Mutating a minibinder against a gammaproteobacterial cytoplasmic protein

The binder covers a stretch of strands and loops, with a helix to one side, on its target, a cytoplasmic protein from Gammaproteobacteria. This surface mixes hydrophobic patches with acidic side chains and exposed backbone.

Target sequence: MLVATGVNEKLGVNMSWEIKTLAVLLDKDENLAVSQEGDCLFLTSEHGIDAYVSLGGEQIIVESLLFAMSQVSNTAALNEAVLRSHKLFPLTTVGIVSVDGTEYYAAFGALSVNSSEDDIRLEIDFLFQNIEDMLDTYEEFIN

Starting binder, 81 residues: MKKLKKLFKKMAKSKDKPTRAVGLIMLFWISKGGPIVNPLEGRREWKKQTKDLSESEKKEAFKIFKKAVIEYRKQWAKENR

A model of the two together, with the target as the first chain:
Amino acid sequence: MLVATGVNEKLGVNMSWEIKTLAVLLDKDENLAVSQEGDCLFLTSEHGIDAYVSLGGEQIIVESLLFAMSQVSNTAALNEAVLRSHKLFPLTTVGIVSVDGTEYYAAFGALSVNSSEDDIRLEIDFLFQNIEDMLDTYEEFIN
Amino acid sequence: MKKLKKLFKKMAKSKDKPTRAVGLIMLFWISKGGPIVNPLEGRREWKKQTKDLSESEKKEAFKIFKKAVIEYRKQWAKENR
Repeated sequence: MLVATGVNEKLGVNMSWEIKTLAVLLDKDENLAVSQEGDCLFLTSEHGIDAYVSLGGEQIIVESLLFAMSQVSNTAALNEAVLRSHKLFPLTTVGIVSVDGTEYYAAFGALSVNSSEDDIRLEIDFLFQNIEDMLDTYEEFIN
Repeated sequence: MKKLKKLFKKMAKSKDKPTRAVGLIMLFWISKGGPIVNPLEGRREWKKQTKDLSESEKKEAFKIFKKAVIEYRKQWAKENR
């Protein structure tokens, strides 16, 4: 902790990110609404698109609950489409998650807690771009 | 949350188009009951309420929305902790 943590930060060595320091970083973007709640950041971009950021061990996790499984007309067809189209969305994947007993299709990305500011901004930019593209791409499967 | 809902209802009756759009969007957020709205629903509501706004009005709406959603989440957190 001693010398390596404090001095290295001032010498340009990347420090491990924490929710508070991520909030400060992302709040600099005037095109994002940033709210911290406990161990989580809620992000909202233009067009009313929501995502959240959390820490999972040594990773910064960015995620968005695109739509509930109950809003999908044919889950088997959507699942195949997702698997066949995953490379259309660089840095972001789509999967199924459960939150409080409800299943969602979620956009998911992860970075090291030692990532540069530029890498974090790039991931967030791609996340919101990819969410828009995913909603457009999968619209035919939504009720 | 009653105070914020009353504010958003007042905004939804505003003659200022960006303010009115945000009021309506935030009333939708209150109806969903959580700290977030999933992107499918959020984007649909945003497009619905901003469709008649110019690009400059949409940018103004986002500035208003940014403040509104932050205040909504603060109040939601107080009531759900």

At the outset, a binder loop lies over target Phe42 and Asp50. The binder's third helix reaches target Ile49, Leu66 and the helix bearing Glu132 and Leu135, while its fourth runs past target Leu32, Ala33 and Thr44. All structures and outcomes here come from computation, not from measurement. Each variant is made from the best design so far and compared with it; mutated residues belong to the binder, and their contact partners to the target.

1. Pro39Ala changes the start of the third helix, where proline rests against target Ile49, Leu66 and Ile131. The prediction: a better binder. Ala39 stays against Leu66 and forms backbone hydrogen bonds with the backbone of Leu65 and Leu66. Proline has no amide hydrogen, so replacing it probably helps the binder pair with this strand. The mutation is kept.

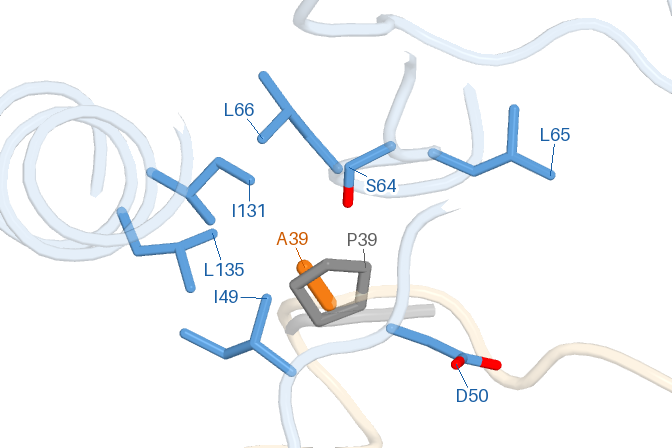
Pro39Ala near target Ile49, Leu65 and Leu66, with the old side chain gray, the new one orange and target residues blue. These views use one predicted model apiece and draw its polar contacts as dashes; the text counts only contacts that most of the models share.

2. Glu41Gln/Lys66Tyr replaces a glutamate hydrogen-bonded to target Gln71 and a lysine that lies on Leu32 and Ala33 and bonds to the Glu30 backbone. With this pair, the modelled complex seems far more loosely bound. Gln41 only grazes Gln71, and Tyr66 bonds to Asp27 in place of Glu30. Either lost bond could matter, and the pair is dropped.

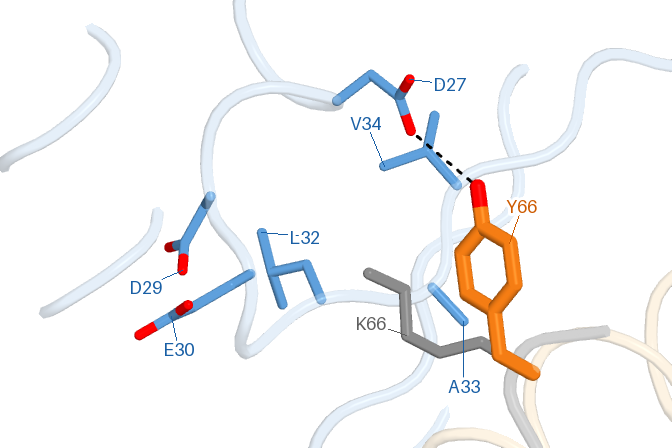
Lys66Tyr with target Asp27, Glu30, Leu32 and Ala33.

3. Arg43Tyr removes a third-helix arginine that lies along target Ile49 and Leu135 and forms salt bridges with Glu132 and Asp136. The model says the interface stays about as strong. Tyr43 sits against His47, Ile49, Glu132 and Leu135, so ring packing may make up for the lost charge pairing. Arg43 stays.

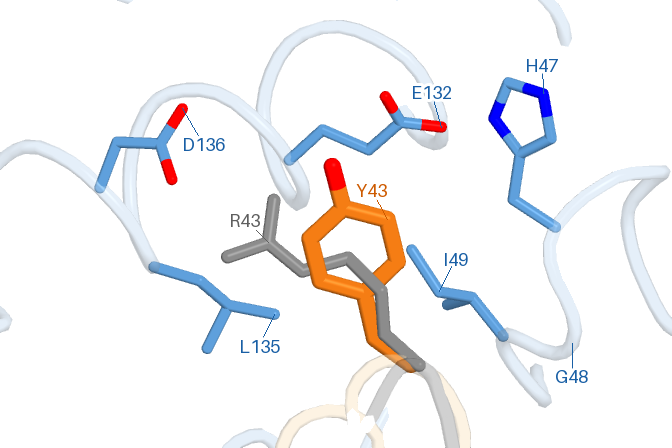
Arg43Tyr among target His47, Ile49, Glu132, Leu135 and Asp136.

4. Ala77Asn alters a fourth-helix residue touching target Glu37. Predicted result: essentially no change in binding. Asn77 adds a hydrogen bond to Glu37, which perhaps offers little over bonding to water. It is not adopted.

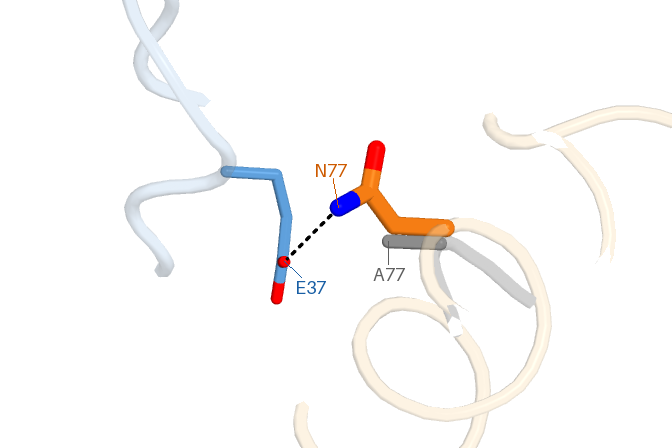
Ala77Asn beside target Glu37.

5. Asn38Pro/Arg73Lys changes a loop asparagine touching target Leu65, Leu66, Phe67 and Gln71, and a fourth-helix arginine that contacts Phe42 and bonds to Thr44 and Asp50. With both, the predicted complex seems more tightly bound. Pro38 rests on Leu65 and Tyr104; Lys73 lies against Ser35 and Phe42, keeping the Asp50 salt bridge. Hydrogen bonds to Gln71 and Thr44 disappear. Proline may stiffen the loop usefully, but the credit cannot be divided. Both are carried forward.

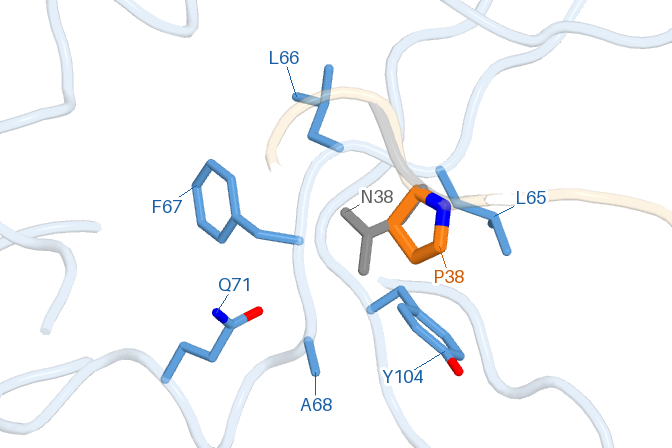
Asn38Pro near target Leu65, Phe67, Gln71 and Tyr104.

6. Lys66Tyr now comes alone, replacing a lysine that covers target Leu32 and Ala33 and here bonds to the Leu32 backbone. The model says this weakens the interface. Tyr66 keeps the packing but again exchanges a backbone partner for Asp27. Lysine's flexible, positive tip probably suits this acidic loop better, and it stays.

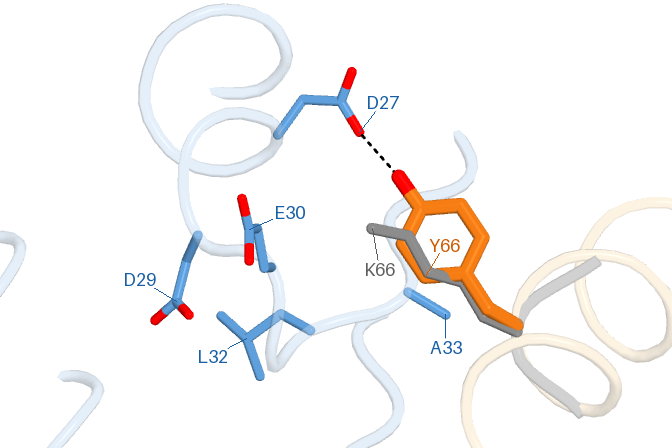
Lys66Tyr beside target Asp27, Leu32 and Ala33.

7. Pro35Ala/Gly42Leu changes a loop proline lying on target Phe42 and a third-helix glycine that skims His47 and Gly48. The prediction: a worse binder. Leu42 reaches Ile49 and Asp50, but Ala35 leaves Phe42, and binder Val37 loses its backbone hydrogen bond to Asp50. Added bulk or a slacker loop could be responsible. Neither mutation is kept.

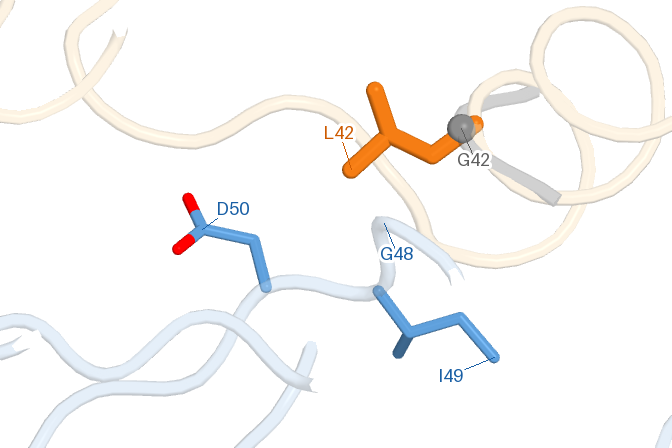
Gly42Leu with target Gly48, Ile49 and Asp50.

8. Leu40Val shortens a third-helix side chain touching target Phe67, Leu135 and Ile142. With valine, the modelled complex seems about as tightly bound. Val40 gives up Ile142 but keeps the other packing and the backbone bond to Leu66, suggesting that the extra reach is dispensable. Leu40 remains.

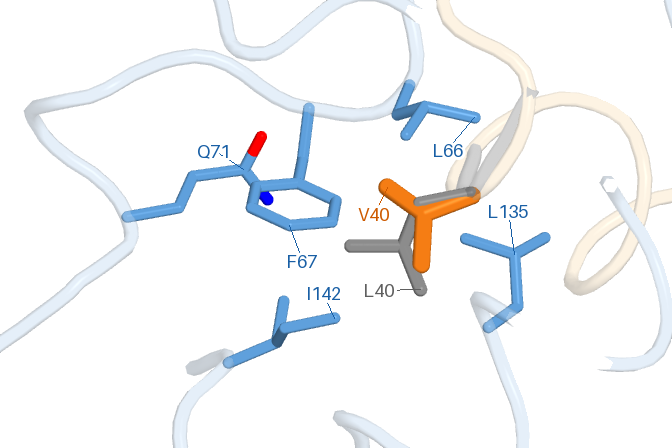
Leu40Val among target Leu66, Phe67, Leu135 and Ile142.

9. Trp29Phe/Ala39Val alters a second-helix tryptophan against target Thr44 and Asp50, and the alanine paired with Leu65 and Leu66. The model says this weakens the interface greatly. Phe29 hardly reaches the target. Val39 keeps the backbone bonds and meets Ile49, Leu65 and Ile131, while binder Leu40 slips off Ile142. A gap at 29 or crowding by branched valine could explain it; both mutations are discarded.

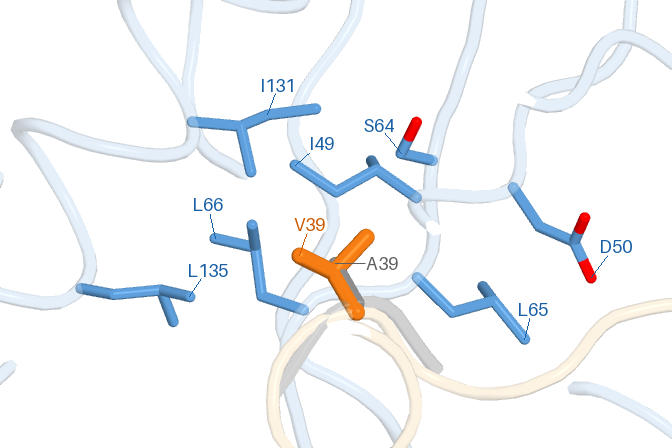
Ala39Val near target Ile49, Leu65, Leu66 and Ile131.

10. Phe65Leu removes a fourth-helix ring resting on target Thr44 and Gly48. Computed outcome: no real change in binding. Leu65 finds no lasting partner, so the ring's contacts probably contribute little. The binder keeps Phe65.

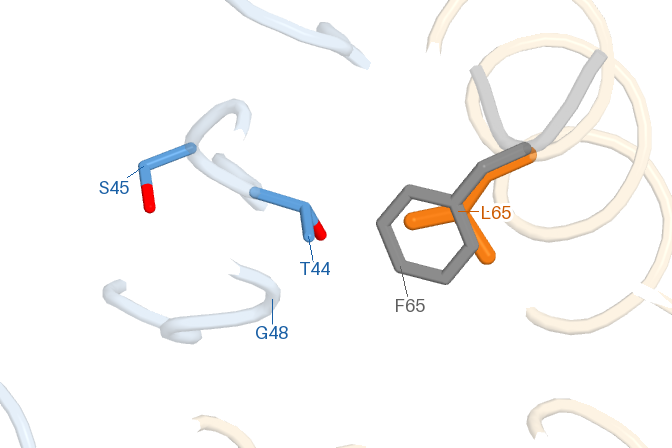
Phe65Leu with target Thr44, Ser45 and Gly48.

11. Pro38Ala/Arg43Ile replaces the proline on target Leu65 and Tyr104 and the arginine bridging to Glu132 and Asp136. With these, the predicted complex seems more loosely bound. Ala38 retains only Leu65, and Ile43 only Ile49. Unlike tyrosine, isoleucine offers the target helix nothing in return for the salt bridges, which may contribute, though its effect is not isolated. The pair is dropped.

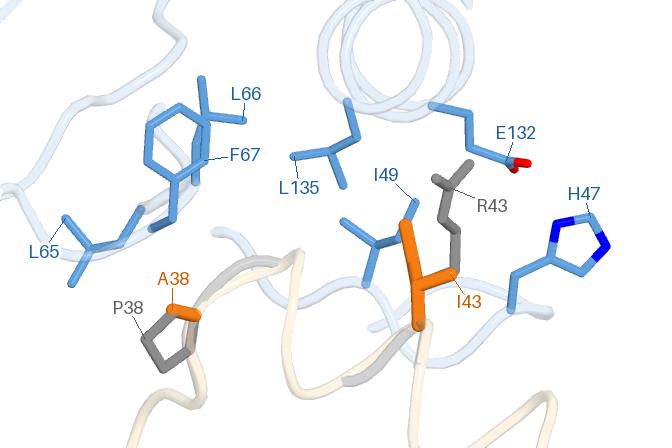
Pro38Ala/Arg43Ile near target Ile49, Leu65, Glu132 and Leu135.

12. Gly42Pro/Phe62Tyr changes the glycine near target His47 and Gly48 and a fourth-helix ring nestled against Asn31, Leu32, Ser45 and Glu46. The model says the pair weakens the interface. Tyr62 leaves Leu32 but bonds to the backbone of Asn31 and Thr44; Pro42 gains nothing, and binder Ala39 loses its packing against Leu66. Proline may distort the helix, although burying tyrosine's hydroxyl could also be costly. Neither is retained.

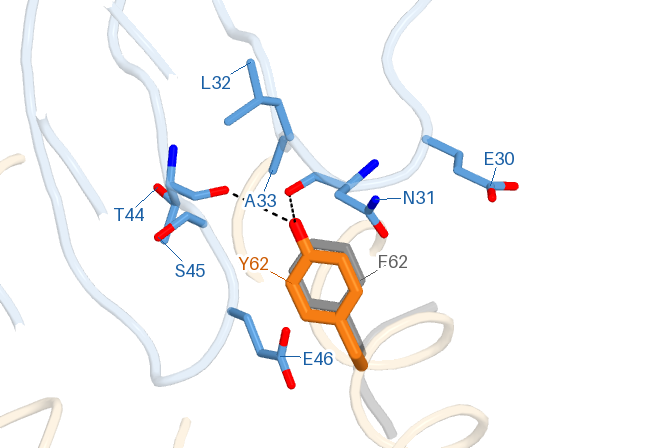
Phe62Tyr among target Asn31, Leu32, Thr44, Ser45 and Glu46.

13. Gly42His/Lys74Tyr replaces the same glycine and a fourth-helix lysine that just brushes target Ser35 and Glu37. The prediction: a much worse binder. His42 presses against Gly48 and bonds to its backbone, Tyr74 has no stable contact, and binder Arg43 comes off Ile49. Again the pair is rejected. Space at binder position 42 may be tight, though each replacement has come with another mutation.

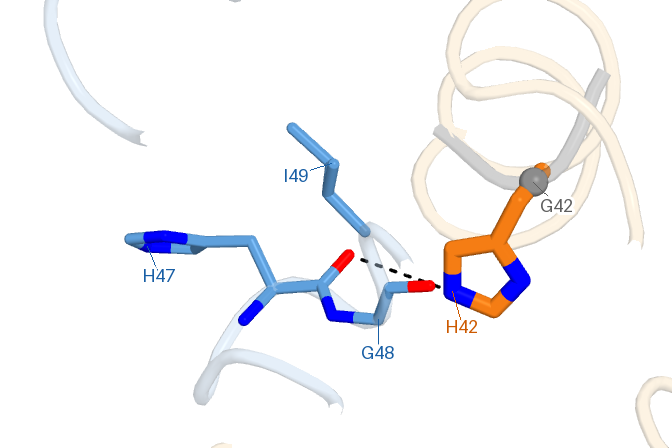
Gly42His beside target His47, Gly48 and Ile49.

14. Leu40Arg/Arg43Gly changes the leucine on target Phe67, Leu135 and Ile142 and the arginine paired with Glu132 and Asp136. With both, the modelled complex seems about as tightly bound. Gly43 makes almost no contact, while Arg40 preserves leucine's contacts and adds a salt bridge to Glu139, plausibly offsetting the loss. The best design so far is unchanged.

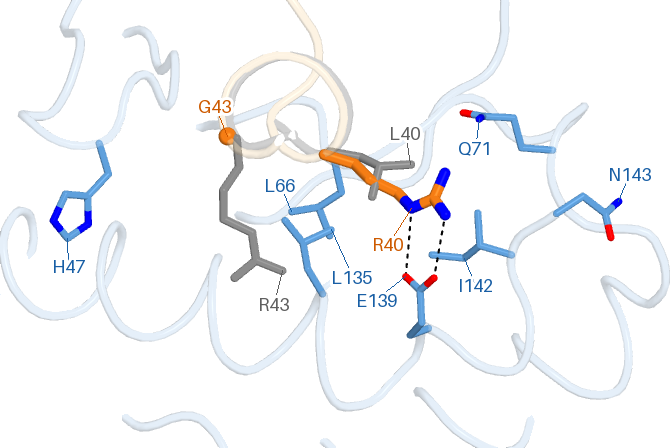
Leu40Arg/Arg43Gly with target His47, Leu66, Leu135, Glu139 and Ile142.

15. Phe62Gln takes the ring away from target Asn31, Leu32, Ser45 and Glu46. The model says interface strength is largely intact. Gln62 touches only Glu46, and binder Trp29 picks up Gly48. An aromatic at 62 therefore appears optional, but the mutation is not adopted.

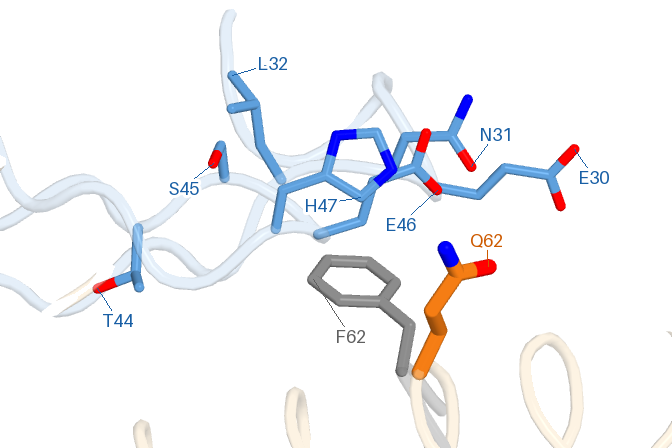
Phe62Gln near target Asn31, Leu32, Ser45 and Glu46.

16. Pro38Asp replaces the loop proline against target Leu65 and Tyr104. Expected effect: little change in binding. Asp38 holds those contacts and adds Leu66 and Phe67. Aspartate often caps the start of a helix, so it may support the local shape as well as proline does. Pro38 stays.

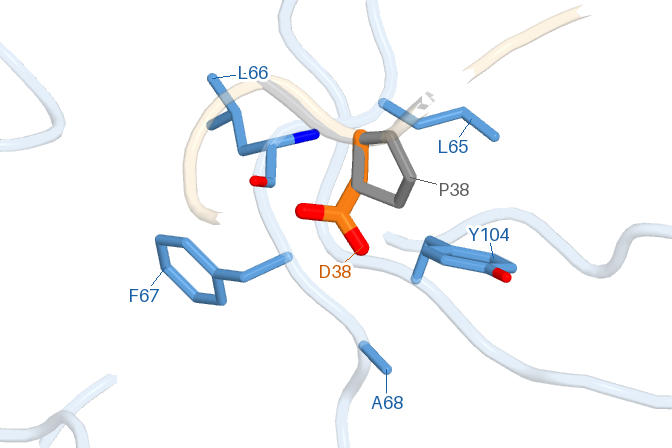
Pro38Asp with target Leu65, Leu66, Phe67 and Tyr104.

17. Trp29Arg/Arg43Tyr replaces the tryptophan over target Thr44 and Asp50 and the arginine bridging to Glu132 and Asp136. With this pair, the predicted complex seems more tightly bound. Arg29 forms a salt bridge with Asp50 and a hydrogen bond to the Gly48 backbone, Tyr43 covers His47, Ile49, Glu132 and Leu135, and binder Lys73 gains a bond to Thr44. Arg43Tyr alone makes little difference in variant 3, which points to Arg29, although that comparison uses an earlier background. Both are carried forward.

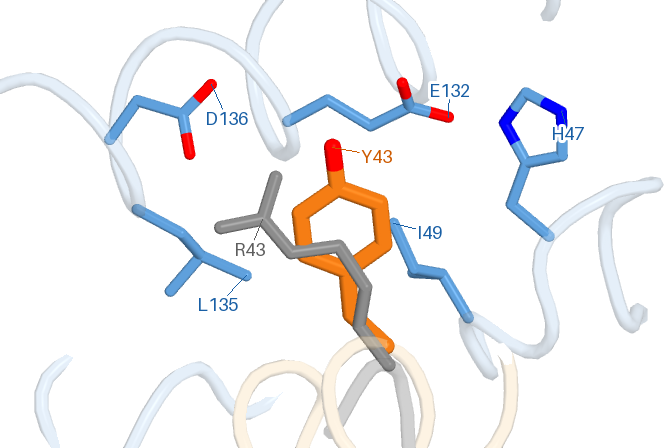
Arg43Tyr beside target His47, Ile49, Glu132 and Leu135.

18. Tyr43His/Trp46Tyr changes that tyrosine and a third-helix tryptophan, both touching target His47. The model says the interface holds at about the same strength. His43 bonds to the His47 backbone and still meets Ile49, Glu132 and Leu135, while Tyr46 lies on His47 and Gly48. Smaller rings apparently serve similarly here, but they are not adopted.

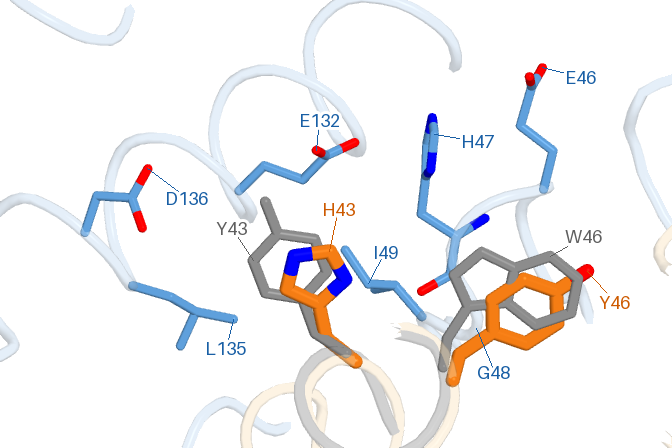
Tyr43His/Trp46Tyr among target His47, Gly48, Ile49, Glu132 and Leu135.

19. Arg29Lys/Trp46Ala replaces the arginine linking target Gly48 and Asp50 and the tryptophan on His47. The prediction: a worse binder. Lys29 keeps the salt bridge without the backbone bond, and Ala46 scarcely reaches the target. Binder Pro35 and Ile36 also lose Phe42 and Tyr52, respectively. The missing guanidinium group, the missing ring or both may be responsible, and the pair is dropped.

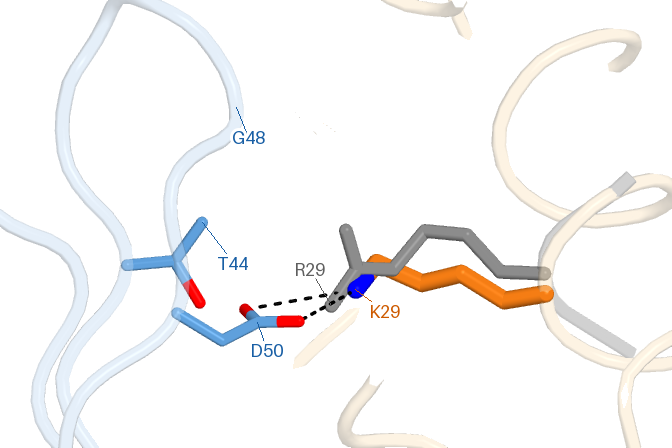
Arg29Lys with target Thr44, Gly48 and Asp50.

The best design overall is variant 17, which carries Trp29Arg/Asn38Pro/Pro39Ala/Arg43Tyr/Arg73Lys. It is predicted to bind far better than the starting design, and its interface is modelled with confidence.

Final sequence: MKKLKKLFKKMAKSKDKPTRAVGLIMLFRISKGGPIVPALEGYREWKKQTKDLSESEKKEAFKIFKKAVIEYKKQWAKENR

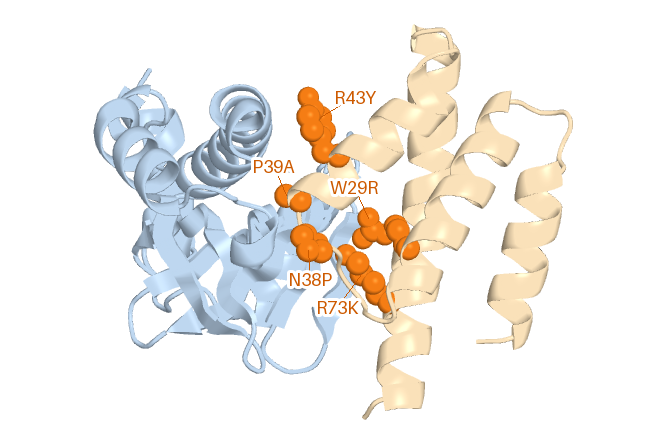
The final complex, with the target pale blue, the binder pale orange and side chains that differ from the start as orange spheres.

The predictions favor a binder that satisfies this target's exposed backbone and surrounds its Asp50. Binder positions 39 and 40 pair with the target strand at Leu65 and Leu66. Alanine is preferred to proline at 39, and 40 suits a side chain with enough hydrocarbon to cover Phe67 and Leu135. Around Asp50, the favored arrangement is arginine at binder 29, which also reaches the Gly48 backbone, lysine at 73, and a loop at 35 to 37 that bonds to Asp50 and covers Phe42. Lysine is preferred to tyrosine at binder 66, beside the target's acidic loop.

Elsewhere on the binder there is latitude: proline or aspartate at 38, a side chain reaching the target helix at 43 (arginine, tyrosine or histidine), and tryptophan or tyrosine at 46. The rings at 62 and 65 each seem dispensable, and an extra hydrogen bond at 77 brings no clear predicted gain. On the less certain evidence of paired mutations, the predictions argue against replacing binder Gly42, putting valine at 39, or trimming the side chains at 29, 35 and 46 until they lose their target partners.